The target is a Burkholderiales protein containing the N-terminal TPP-binding domain of a thiamine pyrophosphate enzyme. Its site is built mostly from loops, where aromatic and aliphatic side chains lie among charged ones. The binder was a 115-residue nanobody.

Target sequence: MPASVPASAIVERLDAGGFHKIVTVPDFVQLSVHELLDRTPRFQVIRCSDENQAIHVAGGLHIGGHKVAVLIQNQGLLNCLNSLRAIGLDAGLPMLLMIGQFGREFANVGQDPSQSRRRVVNLVEPVLDVMGIGHWRLDTPQELPNIDLAIESCAARSGPAAVLIGHYTAWN

Starting nanobody: EVQLVESGGGLVQTGDSLRLSCAASGSISSNDEMAWFRQAPGKQRELVARVTGPDFADYADFAKVRFTISRDTAKQTVYLQMSSLRPEDTAVYYCAVNKRANIYWGQGTQVTVSS

Backbone model:
């Protein structure tokens, strides 16, 4: 199995990009990211009970002049598609989606997620493609620059961009 | 709301076996993911094994051969069977569950493997 992506490296890139507003429905894949964000004072973490709520809060934060990252799971993406269509796409509001590939079998990590045995994993990229949302995989530390590409896409397109966290992030 | 209680830790010798238990006091469905993590002194927490409904178990590379995660749905309990224990397995072992929008942790159980 590929080495886990360090939580510190993810948080450093969010910090450098100015993404200090974090809206989340907590994600098991990104446990170490959640822990690090909670103890880093320059981040404000807003916890929601539903991913539709998270997308609307993120939209409001953008209108308020903030760069916003949304930390959710793949099943949360599937839960909030209509909100994401309305707020992210139709209204053209940038937001960085950090989506954990929850339930992904370890044998698939580093491979094409569309070949996963899990529907909650294998639907993510096709759904994002149909919606016209740019997305980048983050399965290994070598793919950390993909966060920077997603951040650039948010600004350039005035809309959402997704980073797909391939398996449990590390506590370093 | 879920409370998790780990048990079964202790002091053992190199080569011994040990079974950890994690009992949930709330409702856990077969679609919830349960996992074991460990944290050795001076080291970062790391995943040991996880189990999710029909997709079965997955293991960190160090655990693949020697450890087995299993679940008893009727008892709302997950187990970690550890065999051929080594001093480097010495750590606090934590159980965690992801129930949709919530993440719950147990208090941890100490495993110490003497040479």
């Amino acid at each position: 199995m590929p080495a886990s992506v360090p939580a510190s490296a993810i948080v450093e890139r969010l910090d450098a990009g100015g993404f200090h507003k974090i809206v989340t429905v907590p994600d098991f894949v990104q446990l170490s990211v959640h822990e690090l964000l909670d103890r880093t004072p320059r981040f404000q973490v807003i916890r929601c009970s539903d991913e539709n709520q998270a997308i609307h809060v993120a939209g409001g934060l953008h209108i308020g002049g903030h760069k916003v990252a949304v930390l959710i799971q793949n099943q949360g993406l599937l839960n909030c598609l209509n909100s994401l269509r309305a707020i992210g796409l139709d209204a053209g509001l940038p937001m960085l989606l950090m989506i954990g590939q929850f339930g992904r079998e370890f044998a698939n990590v580093g491979q094409d997620p569309s070949q996963s045995r899990r529907r909650v994993v294998n639907l993510v990229e096709p759904v994002l493609d149909v919606m016209g949302i740019g997305h980048w995989r983050l399965d290994t530390p070598q793919e950390l620059p993909n966060i920077d590409l997603a951040i650039e896409s948010c600004a350039a397109r005035s809309g959402p961009a997704a980073v797909l966290i391939g398996h449990y992030t590390a506590w370093n | 709301e879920v409370q998790l209680v780990e048990s079964g830790g202790g002091l053992v010798q190199t080569g011994d076996s040990l079974r950890l238990s994690c009992a949930a006091s709330g409702s856990i469905s077969s679609n919830d993911e349960m996992a074991w993590f460990r944290q050795a002194p001076g080291k970062q927490r790391e995943l040991v094994a996880r189990v999710t409904g029909p997709d079965f178990a997955d293991y960190a590379d160090f655990a693949k051969v020697r450890f087995t995660i299993s679940r008893d749905t009727a008892k709302q309990t997950v187990y970690l069977q550890m065999s051929s224990l080594r001093p480097e397995d010495t750590a606090v072992y934590y159980c965690a569950v992801n129930k949709r929008a919530n993440i719950y942790w147990g208090q941890g159980t100490q495993v110490t493997v003497s040479s």

Numbering runs sequentially along each chain and follows no antibody scheme. At the start, the target's F28 was surrounded by the nanobody's E33 and A35 from CDR1 and A96, N98 and I103 from CDR3. CDR2 met the target loop running from R104 to F106, while framework residues lay against the target's L31, Y168 and W171.

All structures and binding changes here were computed, not measured. Each round made one or two swaps in the best design so far, called the parent.

## Round 1: R50->K

With R50->K in CDR2, predicted binding to the target was enhanced. The arginine had hydrogen-bonded to the backbone of the target's R104 and rested on F106, but it also sat near the target's positively charged R118. Lysine kept both useful interactions, added contact with the target's Y168 and no longer came close to R118. The shorter side chain probably eased the repulsion while still reaching the backbone. This variant became the parent.

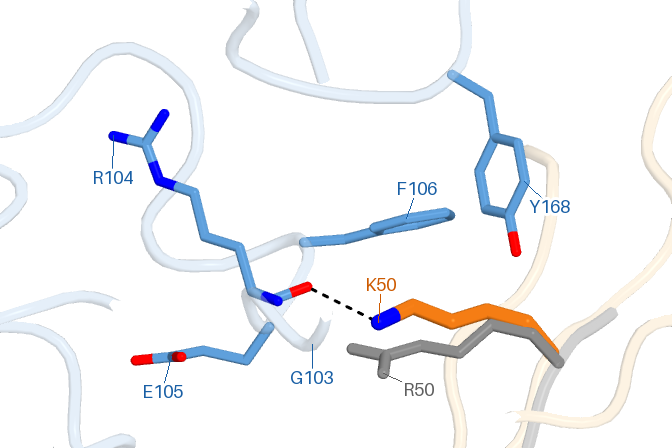
The R50->K swap, with the old side chain in gray, the new one in orange, and target residues including R104, F106 and Y168 in blue. Dashes in these pictures mark polar contacts in a single prediction; a bond that most other predictions lack is treated as absent in the text.

## Round 2: A35->S + R100->G

The A35->S + R100->G variant was predicted to bind far worse. In the parent, A35 in CDR1 touched the target's F28, and R100 in CDR3 formed a salt bridge with the target's E51. The variant could not be placed reliably on the target. A hydroxyl beside an aromatic ring, a lost charge pair or a floppier CDR3 could each have contributed.

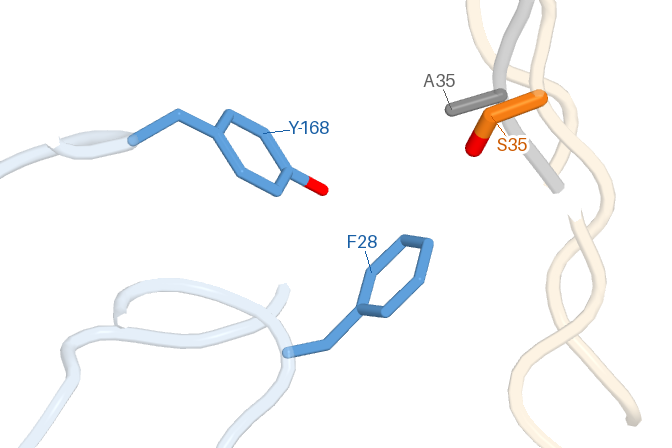
A35->S beside the target's F28 and Y168.

## Round 3: E33->V + F56->Y

With E33->V + F56->Y, expected affinity fell sharply. The binder's E33 had lain against the target's F28 and F102 and hydrogen-bonded to Y168, while F56 in CDR2 leaned on the target's R117 and R118. Valine cannot make that hydrogen bond, and tyrosine adds a hydroxyl to accommodate. No dependable model of the complex emerged, so the two effects could not be separated.

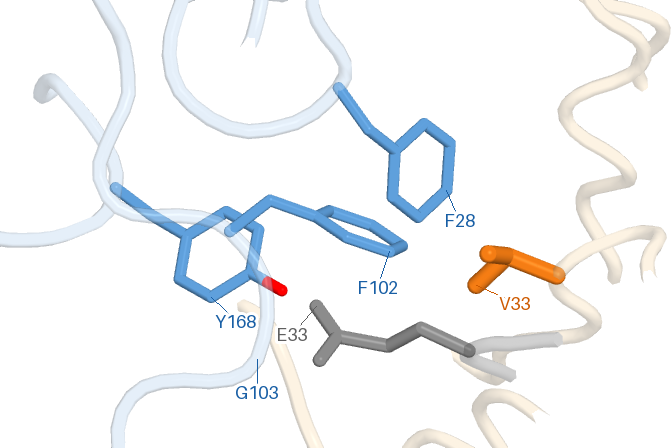
E33->V among the target's F28, F102 and Y168.

## Round 4: D58->L

The CDR2 swap D58->L greatly diminished predicted binding. Aspartate had sat against the target's E105 and F106 and formed a hydrogen bond with the F106 backbone. The variant's position on the target was uncertain, but a leucine side chain cannot make such a bond and may have left a backbone group without a partner.

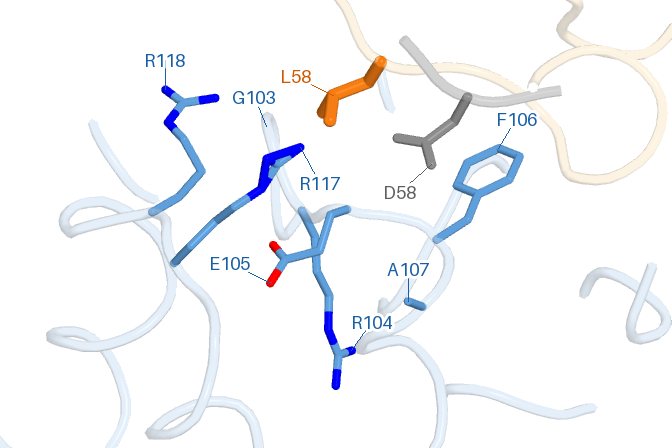
D58->L next to the target loop containing R104, E105 and F106.

## Round 5: T52->N + R100->K

For T52->N + R100->K, the modelled interface was much weaker. Position 52 in CDR2 only grazed the target's G103 and R118 before, and those plus F102 afterward. The clearer change was at binder position 100, where lysine lost the salt bridge to the target's E51 and merely brushed V25. Keeping the positive charge did not preserve the pairing, though either swap may have contributed to the drop. A new contact between the binder's Q44 and the target's N172 did not compensate.

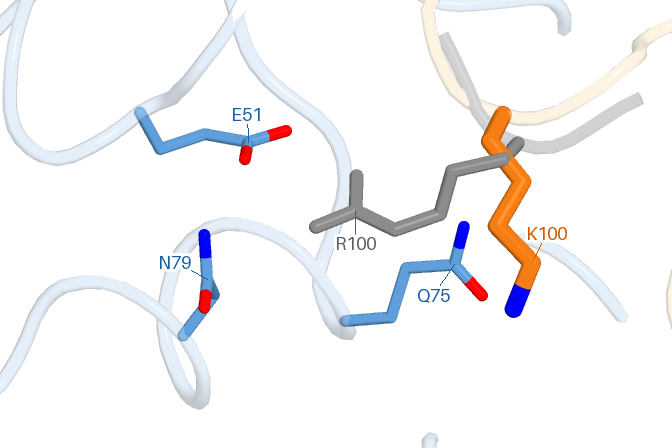
R100->K with the target's E51, Q75 and N79.

## Round 6: N98->Y + N102->Q

After N98->Y + N102->Q, both in CDR3, computed affinity decreased. Like the asparagine before it, Y98 touched the target's F28 and F102 and hydrogen-bonded to Q73, against which it now also pressed. Binder position 102 had no lasting contact in either form, and the binder's Q44 again reached the target's N172. These contacts do not explain the decline.

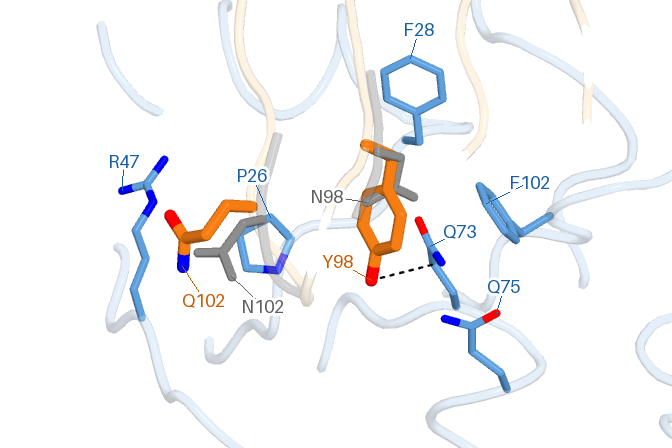
N98->Y + N102->Q with target residues including F28, Q73 and F102.

## Round 7: I103->T

I103->T in CDR3 left predicted binding much diminished. Isoleucine had spanned the target's P26, F28 and L31, whereas threonine reached only F28 and L31. A smaller, more polar side chain probably covered this greasy patch less well.

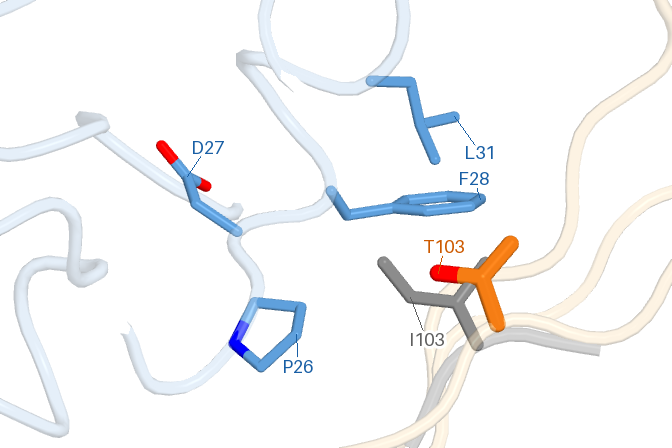
I103->T against the target's P26, D27, F28 and L31.

## Round 8: A35->I + N98->I

The A35->I + N98->I variant was modelled as a far poorer binder. Position 35 traded the target's F28 for Y168. I98 kept the target's F28 and F102 and added Y168, but gave up the hydrogen bond to Q73. Nearby, the binder's E33 lost touch with target F28, and its framework F37 came away from target L31 and Y168. The branched side chains may together have pushed a close fit apart.

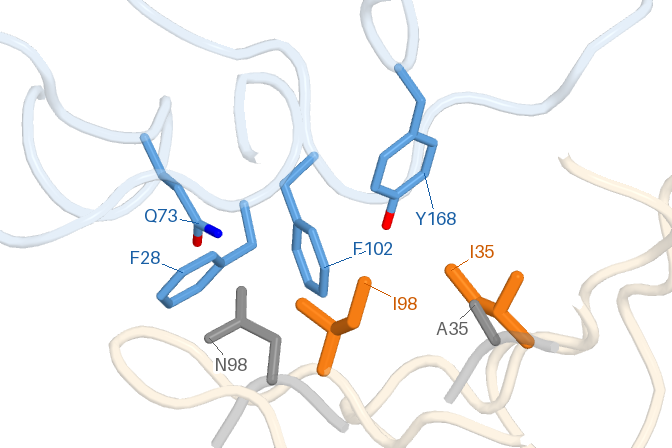
A35->I + N98->I with the target's F28, Q73, F102 and Y168.

## Round 9: E33->L + F56->L

With E33->L + F56->L, expected affinity dropped steeply, and the nanobody had no well-defined placement. As in round 3, binder position 33 could no longer hydrogen-bond to the target's Y168. This time the ring facing the target's R117 and R118 was gone as well, and either loss could have mattered.

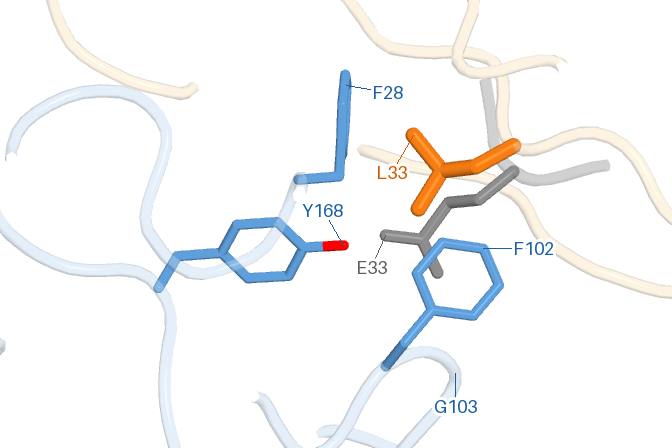
E33->L near the target's F28, F102 and Y168.

## Round 10: D58->M

D58->M sharply reduced predicted binding and gave no trustworthy structure of the complex. Methionine is more flexible than the leucine of round 4, yet it met the same fate. Both results suggest that this position depends on a short polar group bonding to the backbone of the target's F106.

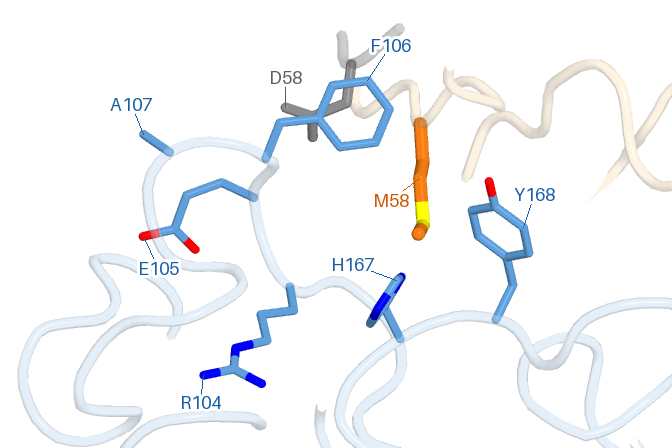
D58->M alongside target residues including E105, F106 and A107.

## Round 11: N102->R

The N102->R variant was computed to bind far worse. Neither side chain at this CDR3 position made consistent contact with the target, so the contacts offer no explanation. An effect on loop shape or overall charge is possible, but remains a guess.

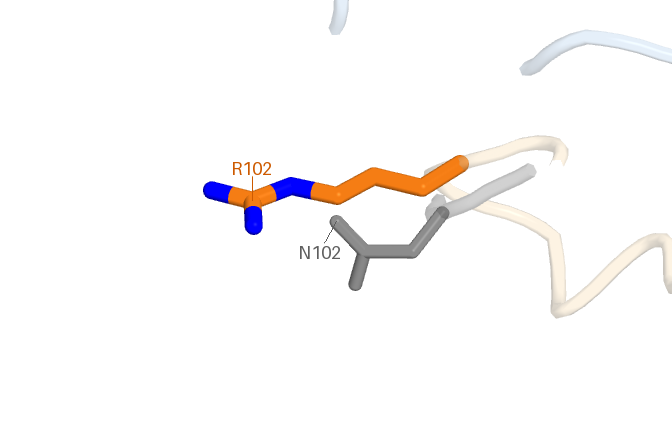
N102->R, with the old binder laid onto the new pose and no target residue close enough to draw.

## Round 12: F56->I

With F56->I, predicted affinity decreased. Phenylalanine had lain against the target's R117 and R118, while isoleucine retained only R118. Flat aromatic rings pair well with arginine side chains, and the shorter, branched replacement probably could not cover the same surface.

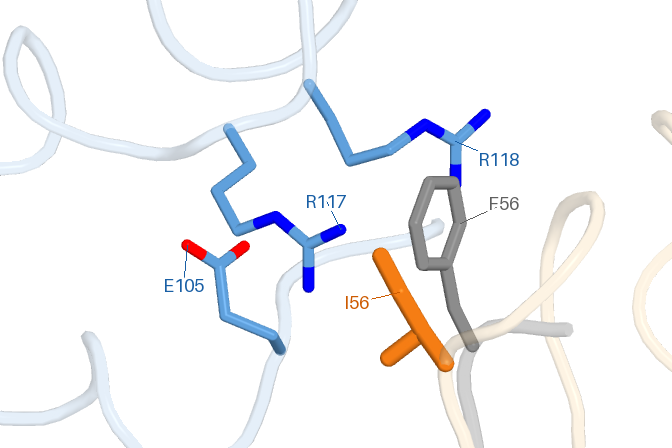
F56->I by the target's E105, R117 and R118.

## Round 13: A35->Q

A35->Q greatly weakened modelled binding, leaving the arrangement of the complex unresolved. Alanine's methyl group had fitted against the target's F28, where a long, polar glutamine probably had no room. The design from round 1 remained the parent.

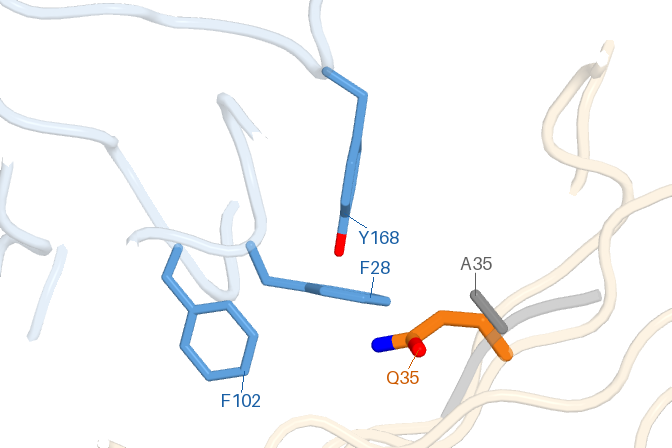
A35->Q with the target's F28, F102 and Y168.

## Round 14: Y59->E + R100->H

The Y59->E + R100->H variant was predicted to bind better. Position 59 in CDR2 only skimmed the target's F106, both before and after. At binder position 100, the salt bridge to the target's E51 gave way to a histidine that hydrogen-bonded to E51 and nestled against it. The binder's I103 also gained contact with the target's D27.

The compact ring may have let CDR3 settle more closely, but neither swap was tested alone, so the gain belongs to the pair. Both were carried forward with K50 as the new parent.

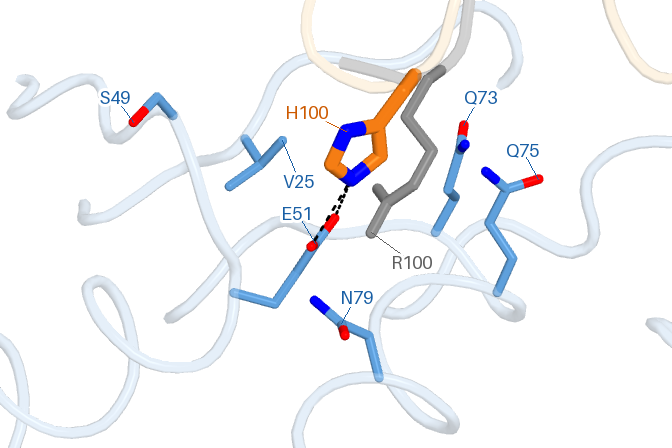
R100->H among target residues including V25, S49 and E51.

## Round 15: N98->M + A101->H

After N98->M + A101->H, expected affinity fell below that of the new parent. There, N98 had hydrogen-bonded to the backbone of the target's F28. Methionine lost that bond and the contact with target F102, touching D27 and F28 instead. Binder position 101 moved from the target's S49 to V25. The binder's H100 also let go of target E51, and its I103 of target P26, suggesting a shift across CDR3.

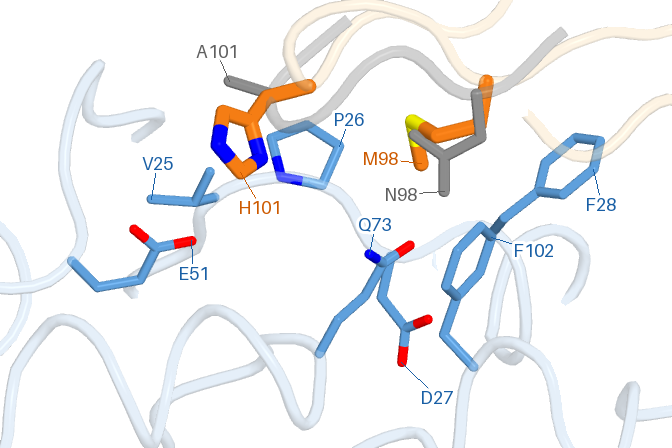
N98->M + A101->H with target residues including V25, D27, F28 and E51.

## Round 16: N31->S

With N31->S in CDR1, predicted binding was essentially preserved. Both side chains made only glancing contact with the target's F102, as might be expected of small polar residues at the rim. The binder's H100 no longer rested against the target's E51, with little apparent cost. The swap was not kept.

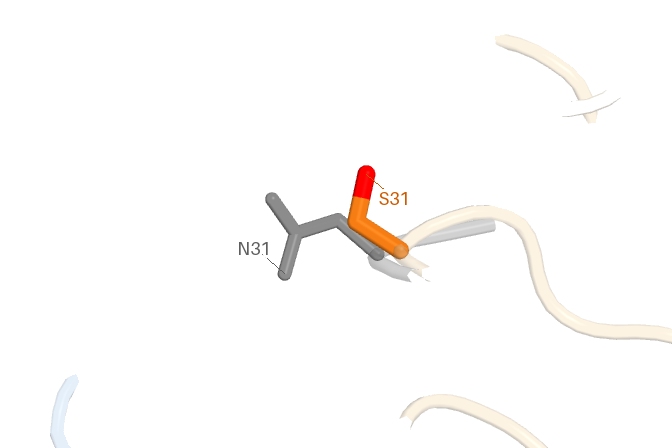
N31->S, with no target residue near enough to be shown.

## Round 17: K50->I + N98->D

For K50->I + N98->D, the computed interface was far weaker. I50 still touched the target's Y168 but lost F106 and the hydrogen bond to the R104 backbone. D98 kept its contact and backbone bond with the target's F28 but lost F102. The binder's F56 picked up the target's E105, which was not enough. The missing CDR2 bond and a new charge beside an aromatic ring are both plausible causes.

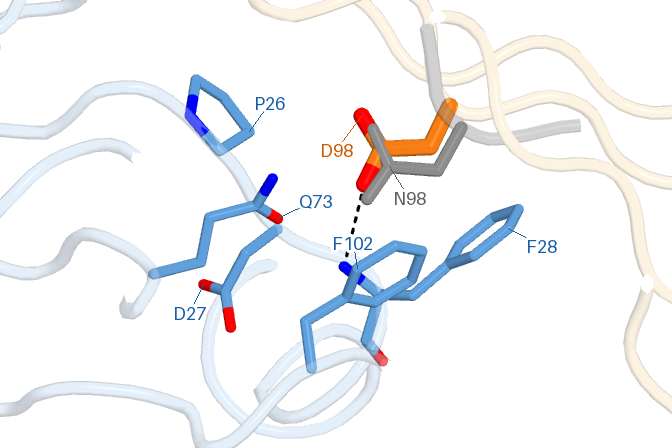
N98->D near the target's D27, F28, Q73 and F102.

## Round 18: I103->Q

With I103->Q, predicted affinity decreased sharply. Glutamine stayed on the target's F28 and L31 but left P26 and D27. The binder's N98 also lost its bond to the target's F28 backbone, and its A101 parted from target S49. As with threonine in round 7, a polar side chain seemed a poor match for this largely hydrophobic patch.

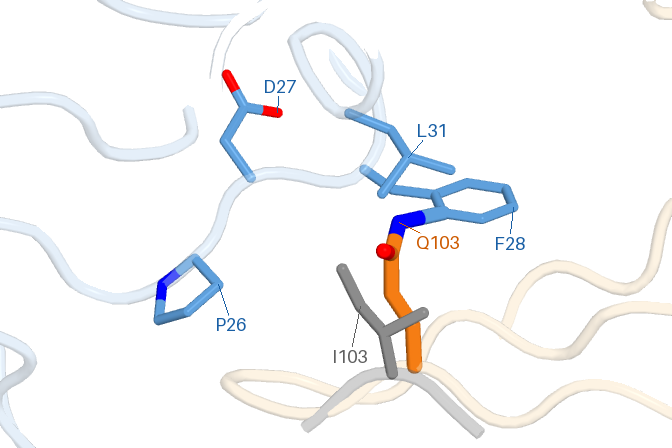
I103->Q facing the target's P26, D27, F28 and L31.

## The final design

The best design overall came from round 14 and carried R50->K + Y59->E + R100->H. It was predicted to bind better than the starting nanobody, and its interface was modelled with confidence.

Final sequence: EVQLVESGGGLVQTGDSLRLSCAASGSISSNDEMAWFRQAPGKQRELVAKVTGPDFADEADFAKVRFTISRDTAKQTVYLQMSSLRPEDTAVYYCAVNKHANIYWGQGTQVTVSS

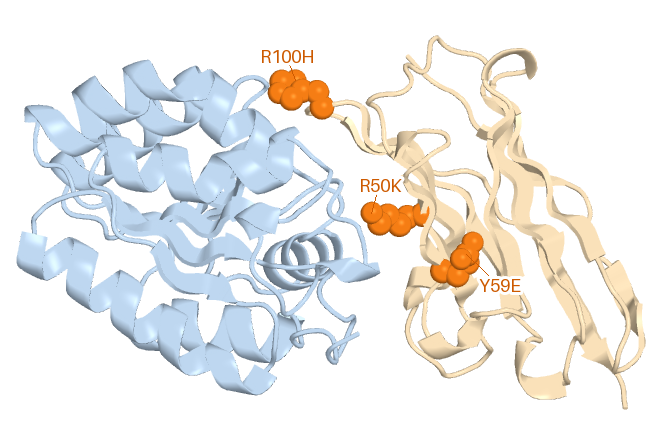
The whole final complex, with the target in pale blue, the binder in pale orange and the side chains that differ from the start as orange spheres.

## What this target wants

The predictions favor a close fit around the target's F28. On the binder, that means a small alanine at 35 and a hydrophobic isoleucine at 103 that also reaches the target's P26 and L31. The binder's E33 and N98 complete the enclosure, hydrogen-bonding to the target's Y168 and F28 backbone respectively. Both look worth keeping, although they were only changed alongside other swaps.

In CDR2, the predictions favor lysine at 50 and aspartate at 58 to bond with the backbone of the target's R104 and F106, and phenylalanine at 56 to cover the target's R117 and R118. In CDR3, they favor a residue at 100 that engages the target's E51, with histidine doing best when accompanied by E59 on the binder. The framework contacts with the target's L31, Y168 and W171 were never tested by a swap.

The changes to avoid, by the same predictions, are bulk at binder position 35, polar side chains at 103, hydrophobic ones at 58 and loss of the ring at 56. Arginine at 102 was also strongly disfavored, even though that position made no steady contact with the target.